Reshaping a nanobody against a bacterial glutaredoxin domain

The surface this nanobody covers is mostly helical. One helix of the target, a bacterial glutaredoxin domain-containing protein, presents a tyrosine and a leucine beside a serine and several charged side chains. A second helical stretch adds an isoleucine, alanines, an aspartate and an arginine. Together they make a hydrophobic patch with polar, charged borders.

The target sequence: MKNPILYTARGCKFCPDVKSYAELAGVELDVVRLSESNPHGLRSAPAIEHKGEIYIGIDDCAAFIRRYAKEAA

The starting nanobody: EVQLVESGGGLVQPGRSLTLSCAASGFTAYDNFMGWYRQAPGKQRELVAAILRRLTHDADSVKGRFTISRDNAKNSIYLQMNSLRPEDTALYYCARISDARRARADVWGQGTQVTVSS

A model of the two together, with the target as the first chain:
Amino acid sequence: MKNPILYTARGCKFCPDVKSYAELAGVELDVVRLSESNPHGLRSAPAIEHKGEIYIGIDDCAAFIRRYAKEAA
Amino acid sequence: EVQLVESGGGLVQPGRSLTLSCAASGFTAYDNFMGWYRQAPGKQRELVAAILRRLTHDADSVKGRFTISRDNAKNSIYLQMNSLRPEDTALYYCARISDARRARADVWGQGTQVTVSS
């Protein structure tokens, strides 16, 4: 089973927030910088990809993390 | 000087509500992962709620009953505690979370006592 992917960028103010929130929730994310790999053509970070779904922005990332943590428990 | 000051604790009857307040100074609470912890006698301190910007988290033991919130103008965070039970009796601490994975904090208040009893 693959971890969800967190896409980050330089100067992304909210990317550390999403990382910290996932850590508190016990959710392991694989972090990818958009400058190194951007297979979906994303224009902003943070974004999470999991099973082909993409969640863009701090609110949608956090909602995904909450849901994922509950299902994995 | 970095400081957290809690207030609002007290003696309440089971089923009642209480709101705790925490005023932060020396840093901006909004820019930090903030939390409420509690410690009952003879037990380890546990995180009960946390807030990072507008994102909130609450522990399974209090889910649905406690709500953390923030007032940026007052540089303060709050804990709304509803449907209080005797097992919620504890010393409640406001804290700045420094290690989210371990739920560890680097700044602590002195605590405010909440006692739920008939």

Every structure and outcome here comes from computer prediction, and none is measured. Residues are numbered sequentially along each chain, without an antibody numbering scheme. Each mutant is built from the best design so far, called the baseline, and compared with it. Changes are always in the binder.

Q: What happens with Phe33→Gln + Ala100→Trp? Phe33 in CDR1 rests against the target's Ser20, Tyr21 and Leu24, and Ala100 in CDR3 also meets Ser20 and Leu24.

A: The mutant is predicted to bind worse and has no reliable placement on the target. A polar glutamine may suit the hydrophobic patch poorly, or tryptophan may be too bulky, but the two effects cannot be separated.

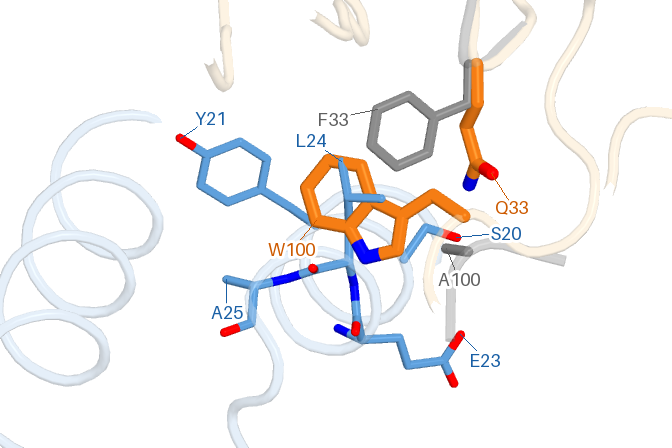
Phe33→Gln + Ala100→Trp overlaid on the baseline pose, with old side chains gray, new ones orange and target residues, including Ser20, Tyr21 and Leu24, blue. Here and below, any dashes link polar atoms that lie close in one sampled model; the discussion ignores those that don't recur across predictions.

Q: How about Asp31→Arg + Phe33→Leu + Asp99→Leu? Neither Asp31 in CDR1 nor Asp99 in CDR3 touches the target consistently, while Phe33 covers its Ser20, Tyr21 and Leu24.

A: This combination scores below the baseline. The modelled complex is too uncertain to show new contacts, and no single change can be blamed.

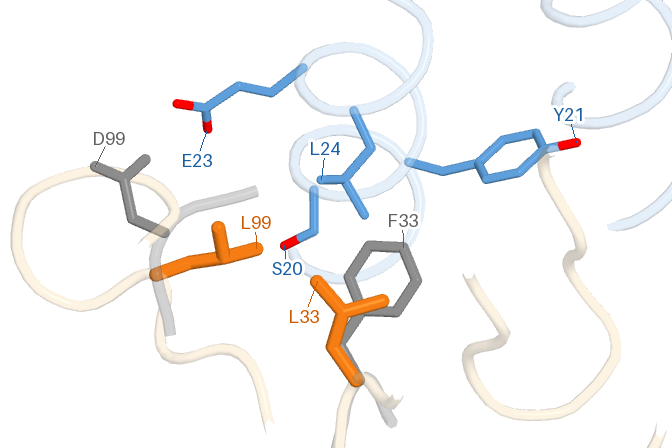
Phe33→Leu + Asp99→Leu near target Ser20, Tyr21, Glu23 and Leu24.

Q: What does Arg53→Leu do? This CDR2 arginine lies against the target's Phe14 and Asp17 and forms a salt bridge with the aspartate.

A: The change is predicted to be damaging, and no convincing binding position emerges. Leucine cannot pair with a carboxylate, so the loss of positive charge is a likely cause.

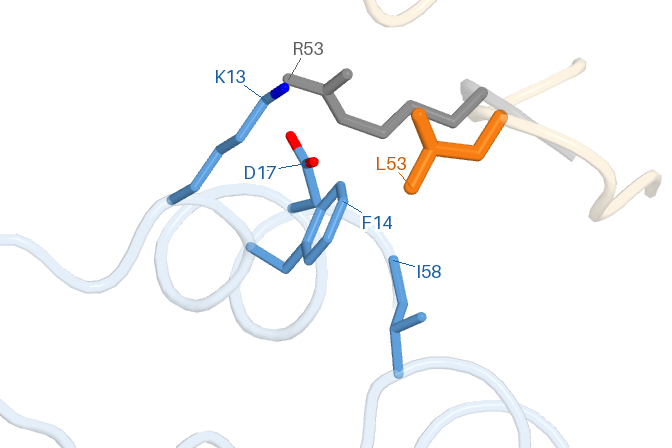
Arg53→Leu with target Lys13, Phe14, Asp17 and Ile58.

Q: What comes of Ala100→Phe, which replaces the methyl group touching target Ser20 and Leu24?

A: The mutant is a poorer predicted binder, with no dependable pose. In the starting arrangement, there may be too little room here for an aromatic ring.

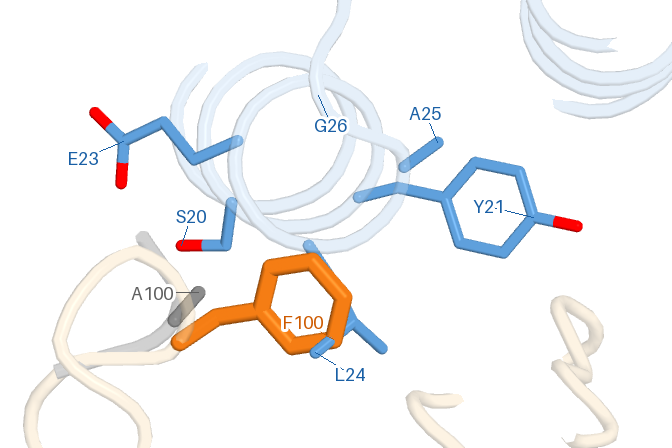
Ala100→Phe overlaid on the baseline pose near target Ser20, Glu23 and Leu24.

Q: And Ala100→Met, at the same contact with target Ser20 and Leu24?

A: It also scores below the baseline, and its placement is unclear. Methionine is flexible but still long, which supports the idea that the starting pose has little space for a large side chain here.

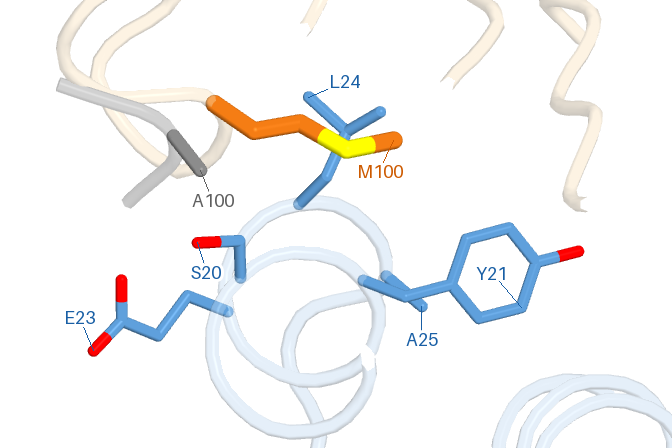
Ala100→Met overlaid on the baseline pose beside target Ser20, Tyr21 and Leu24.

Q: How does Ala100→Gly + Arg101→Phe fare? Ala100 touches target Ser20 and Leu24, and its CDR3 neighbor Arg101 makes a salt bridge to target Glu23.

A: Predicted binding is worse, and the new contacts cannot be read with confidence. Glycine gives up a methyl group and may loosen the loop, while phenylalanine cannot make a salt bridge. Either could matter.

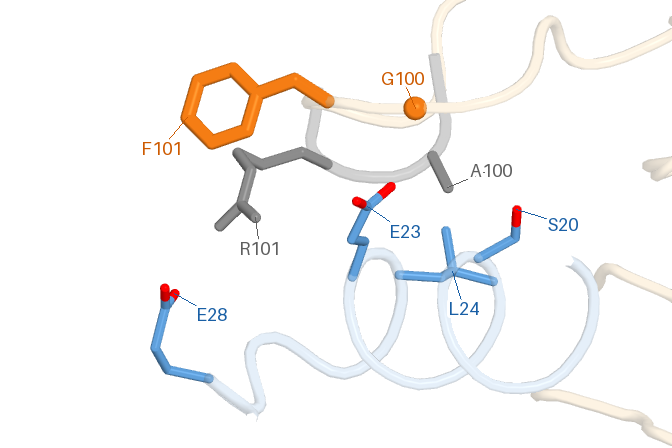
Ala100→Gly + Arg101→Phe overlaid on the baseline pose near target Ser20, Glu23 and Leu24.

Q: What is the effect of Ala29→Val, at a CDR1 position with no regular target contact?

A: It is predicted to be tolerated, scoring about level with the baseline. Valine does not engage the target either, which probably explains the result. The starting design remains the baseline.

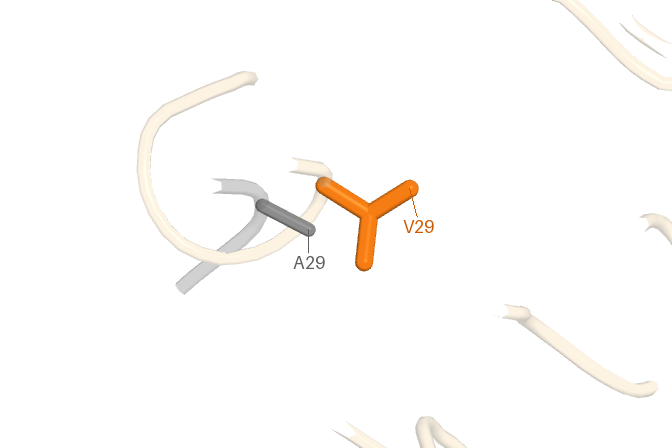
Ala29→Val, with no target residue close enough to draw.

Q: What about Phe33→Leu + Thr56→Pro + Asp99→Leu? Phe33 covers target Ser20, Tyr21 and Leu24, Thr56 in CDR2 makes a backbone hydrogen bond to Tyr21, and Asp99 has no stable partner on the target.

A: This mutant is predicted to bind far better and becomes the baseline. The nanobody shifts on the target. Leu33 keeps the phenylalanine's partners, Pro56 keeps the bond to Tyr21 and adds packing and a backbone hydrogen bond with target Arg66, and the Leu99 backbone bonds to target Ser20.

Elsewhere, binder Leu52 reaches target Tyr21 and Ile58. Binder Arg53 also meets Ile58, giving up Phe14 and its salt bridge to Asp17, and binder Arg54 loses its bridge to target Asp59. Proline may hold CDR2 in a shape that suits the new pose. However, the earlier mutant with both leucines also carried Asp31→Arg, so the comparison does not isolate proline.

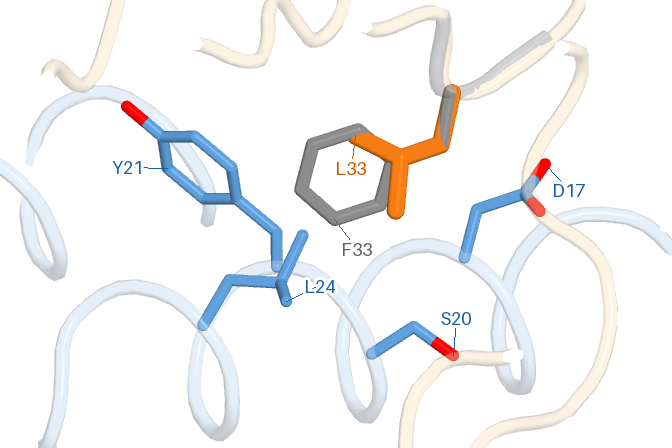
Phe33→Leu, with the two binders overlaid, near target Asp17, Ser20, Tyr21 and Leu24.

Q: What follows from Ala105→Met, at a CDR3 position that makes no lasting contact with the target?

A: The change is predicted to be advantageous and is carried forward. Met105 has no steady partner on the target either, but binder Leu99 now lies against target Glu23 and Leu24. Binder Leu55 stops packing against Tyr21, and binder Ala103 leaves Leu24. The effect seems indirect, perhaps through the shape of CDR3.

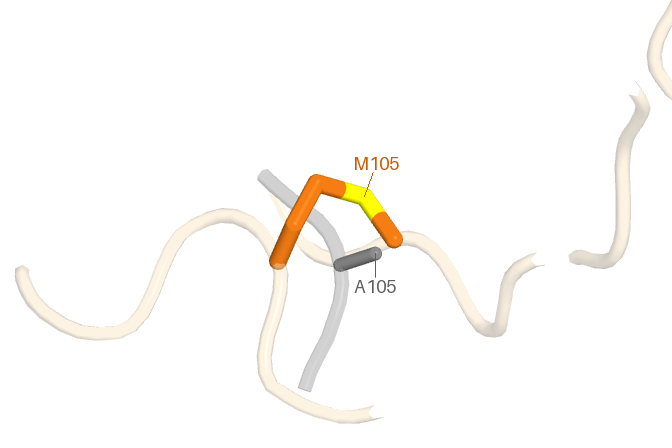
Ala105→Met, with no target residue near enough to appear.

Q: How does His57→Met + Ala100→Asn compare? His57 in CDR2 touches target Tyr21, Leu24 and Ala25 and hydrogen bonds to the Leu24 backbone. Ala100 now sits against target Lys19, with a backbone hydrogen bond to Ser20.

A: The result is a better predicted binder, and both changes join the baseline. Met57 covers the same hydrophobic residues without the hydrogen bond. Asn100 keeps alanine's contacts, reaches target Pro16 and adds side-chain hydrogen bonds to Ser20 and Glu23. Binder Arg101 gains a bond to the backbone of target Lys13, binder Leu33 trades Leu24 for Asp17, and binder Leu99 loses Leu24 and its backbone bond to Ser20.

Position 100 has more polar surroundings than it does in the starting pose, which may be why a compact amide fits. Still, the credit cannot be divided between the two changes.

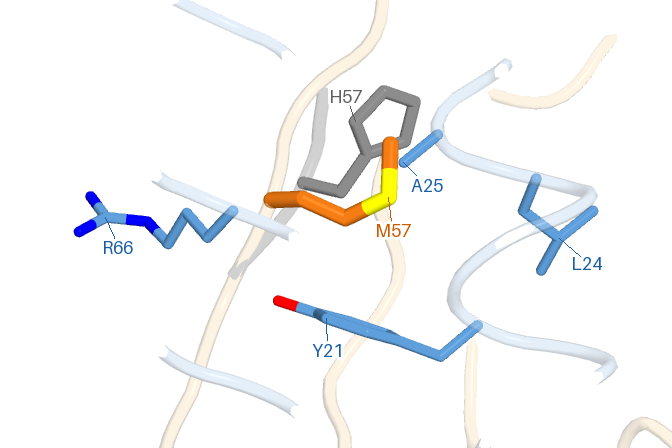
His57→Met beside target Tyr21, Leu24, Ala25 and Arg66.

Q: What happens with Arg53→Met + Leu55→Met + Asn100→Lys? Arg53 now touches target Ile58 and forms a salt bridge with Asp59. Leu55 in CDR2 covers target Ala62 and Ala63, its backbone bonded to Tyr21. Asn100 engages target Pro16, Lys19, Ser20 and Glu23.

A: The mutant scores far below the baseline. Met55 preserves leucine's contacts, but Met53 touches Ile58 and Asp59 without a salt bridge, and Lys100 finds no consistent partner. Binder Arg101 also loses its hold on target Lys13, Pro16 and Asp17. The loss of polar interactions in both loops is the likely cause.

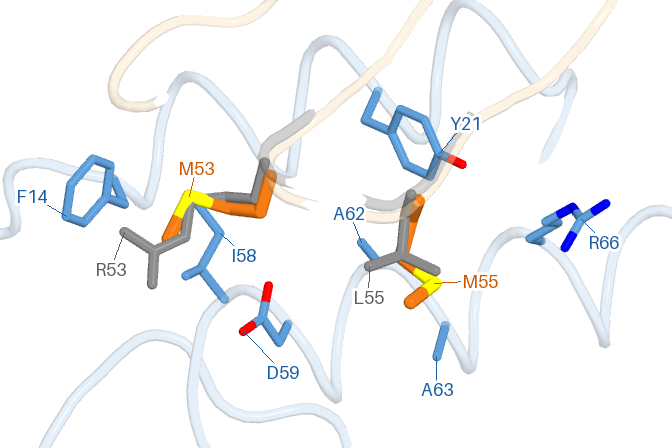
Arg53→Met + Leu55→Met near target Tyr21, Ile58, Asp59, Ala62 and Ala63.

Q: And Arg53→Trp + Met57→Val? Arg53 meets target Ile58 and Asp59, while Met57 lies across Tyr21, Leu24 and Ala25.

A: The pair is predicted to be very damaging, leaving no trustworthy pose. Tryptophan removes the charge that pairs with Asp59, and the short, branched valine may not reach as far as methionine. Both could contribute.

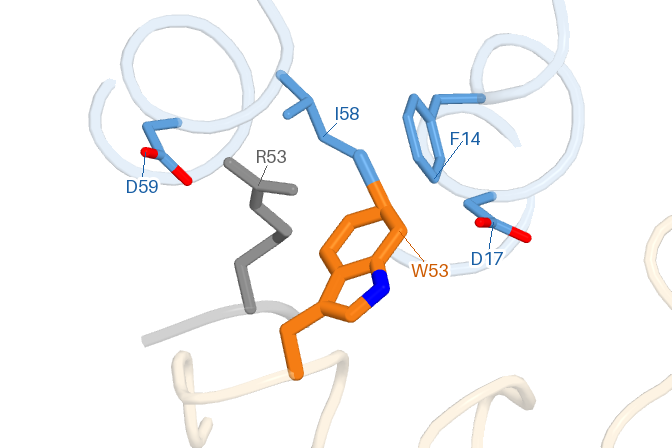
Arg53→Trp with target Phe14, Asp17, Ile58 and Asp59.

Q: What does Asp31→Ile do? In this baseline, Asp31 only grazes target Lys13, Phe14 and Asp17.

A: It makes a much poorer predicted binder. Ile31 still brushes Phe14 and Asp17. Binder Leu33 moves from target Asp17 to Leu24, binder Leu52 loses Val18, and binder Asn100 loses Lys19. These small shifts do not readily explain so large a drop. Aspartate may support the shape of CDR1 or offer a useful charge near target Lys13.

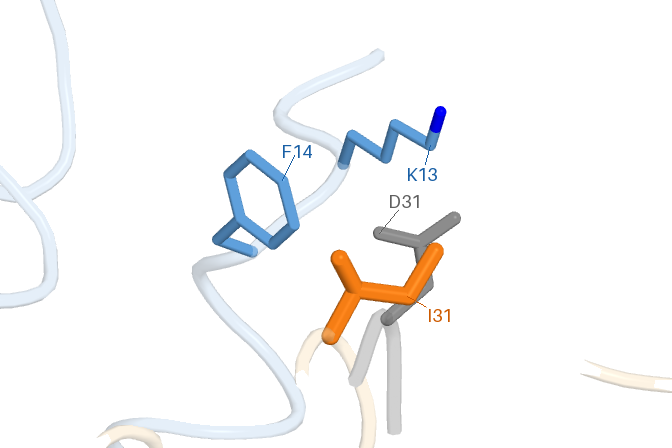
Asp31→Ile near target Lys13 and Phe14.

Q: How does Met57→Tyr + Leu99→Thr + Arg101→Phe fare? Met57 covers target Tyr21, Leu24 and Ala25, and Leu99 touches Ser20 and Glu23. Arg101 bonds to the target's Lys13 backbone, rests on Pro16 and forms a salt bridge with Asp17.

A: This mutant is predicted to bind far worse. Tyr57 keeps methionine's partners, Thr99 moves to Pro16 and Asp17, and Phe101 merely skims Glu23. Binder Leu52 and Asn100 lose target Val18 and Pro16, respectively. Removing arginine's polar contacts is a plausible cause, though it is not tested alone.

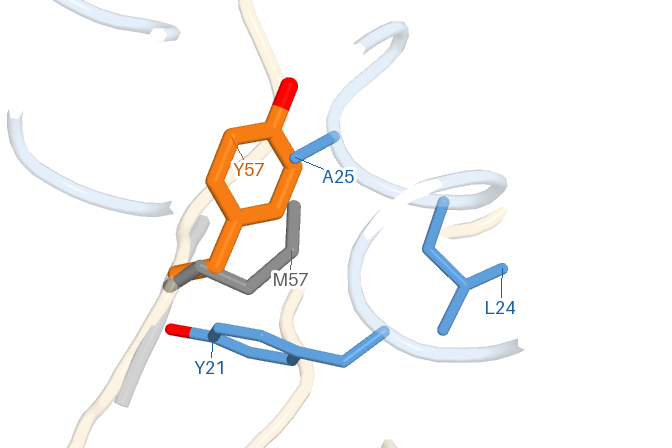
Met57→Tyr beside target Tyr21, Leu24 and Ala25.

Q: What comes of Met57→Gly, at the contact with target Tyr21, Leu24 and Ala25?

A: It scores far below the baseline, and the nanobody cannot be placed reliably. Glycine has no side chain to cover this hydrophobic patch, which suggests that the packing here helps hold the pose.

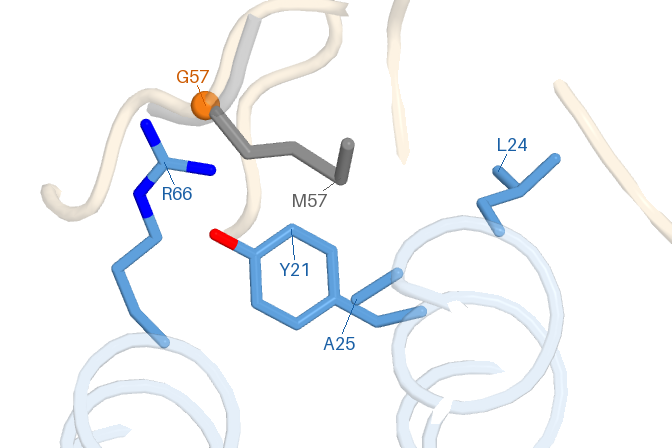
Met57→Gly with target Tyr21, Leu24, Ala25 and Arg66.

Q: What is the effect of Leu99→Glu, where leucine lies against target Ser20 and Glu23?

A: The change is predicted to be strongly damaging. Glu99 makes a backbone hydrogen bond to Ser20 but lacks leucine's packing. Binder Ala103 moves onto target Ser20 and Leu24, while binder Asn100 loses its hydrogen bonds to Ser20 and Glu23. Repulsion between the new carboxylate and Glu23 may displace the loop.

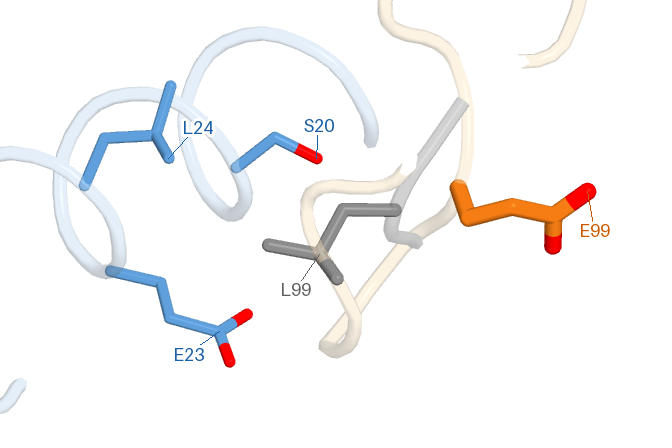
Leu99→Glu near target Ser20, Glu23 and Leu24.

The best design overall carries Phe33→Leu + Thr56→Pro + His57→Met + Asp99→Leu + Ala100→Asn + Ala105→Met. It is predicted to bind far better than the starting nanobody, although confidence in its modelled interface is only moderate.

Its sequence: EVQLVESGGGLVQPGRSLTLSCAASGFTAYDNLMGWYRQAPGKQRELVAAILRRLPMDADSVKGRFTISRDNAKNSIYLQMNSLRPEDTALYYCARISLNRRARMDVWGQGTQVTVSS

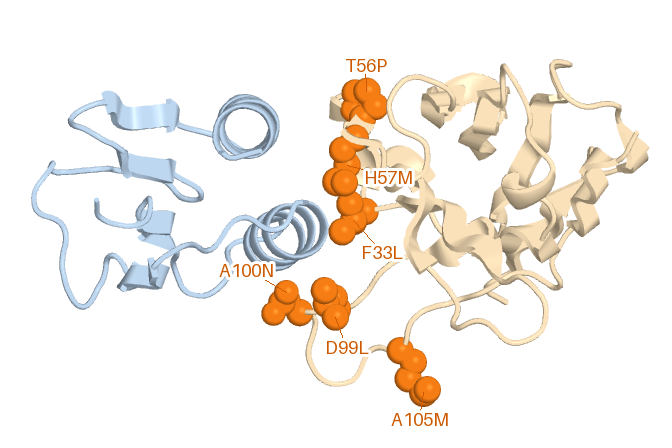
The whole final complex, with the target pale blue, the binder pale orange and side chains that differ from the start shown as orange spheres.

Against this target, the predictions favor a hydrophobic center with polar anchors at its edges. Binder Leu33, Leu47, Leu52, Met57 and Ile97 cover the area around target Tyr21 and Leu24, and position 57 appears to need a substantial side chain. Binder Leu55 covers target Ala62 and Ala63, while the Pro56 backbone bonds to Tyr21 and Arg66. At the edges, the favored design pairs binder Arg53 with target Asp59 and binder Arg101 with target Asp17. It faces target Ser20 and Glu23 with a nonpolar residue at 99 and a compact hydrogen-bonding one at 100. Several of these choices are supported only in combination.

The predictions argue against replacing Arg53 with a hydrophobic residue, putting glycine at 57 or placing an acid at 99. Mutants with a large side chain at 100 or phenylalanine at 101 also score below their baselines. Positions with little or no target contact deserve attention too, since the predictions favor keeping aspartate at 31 and using methionine at 105.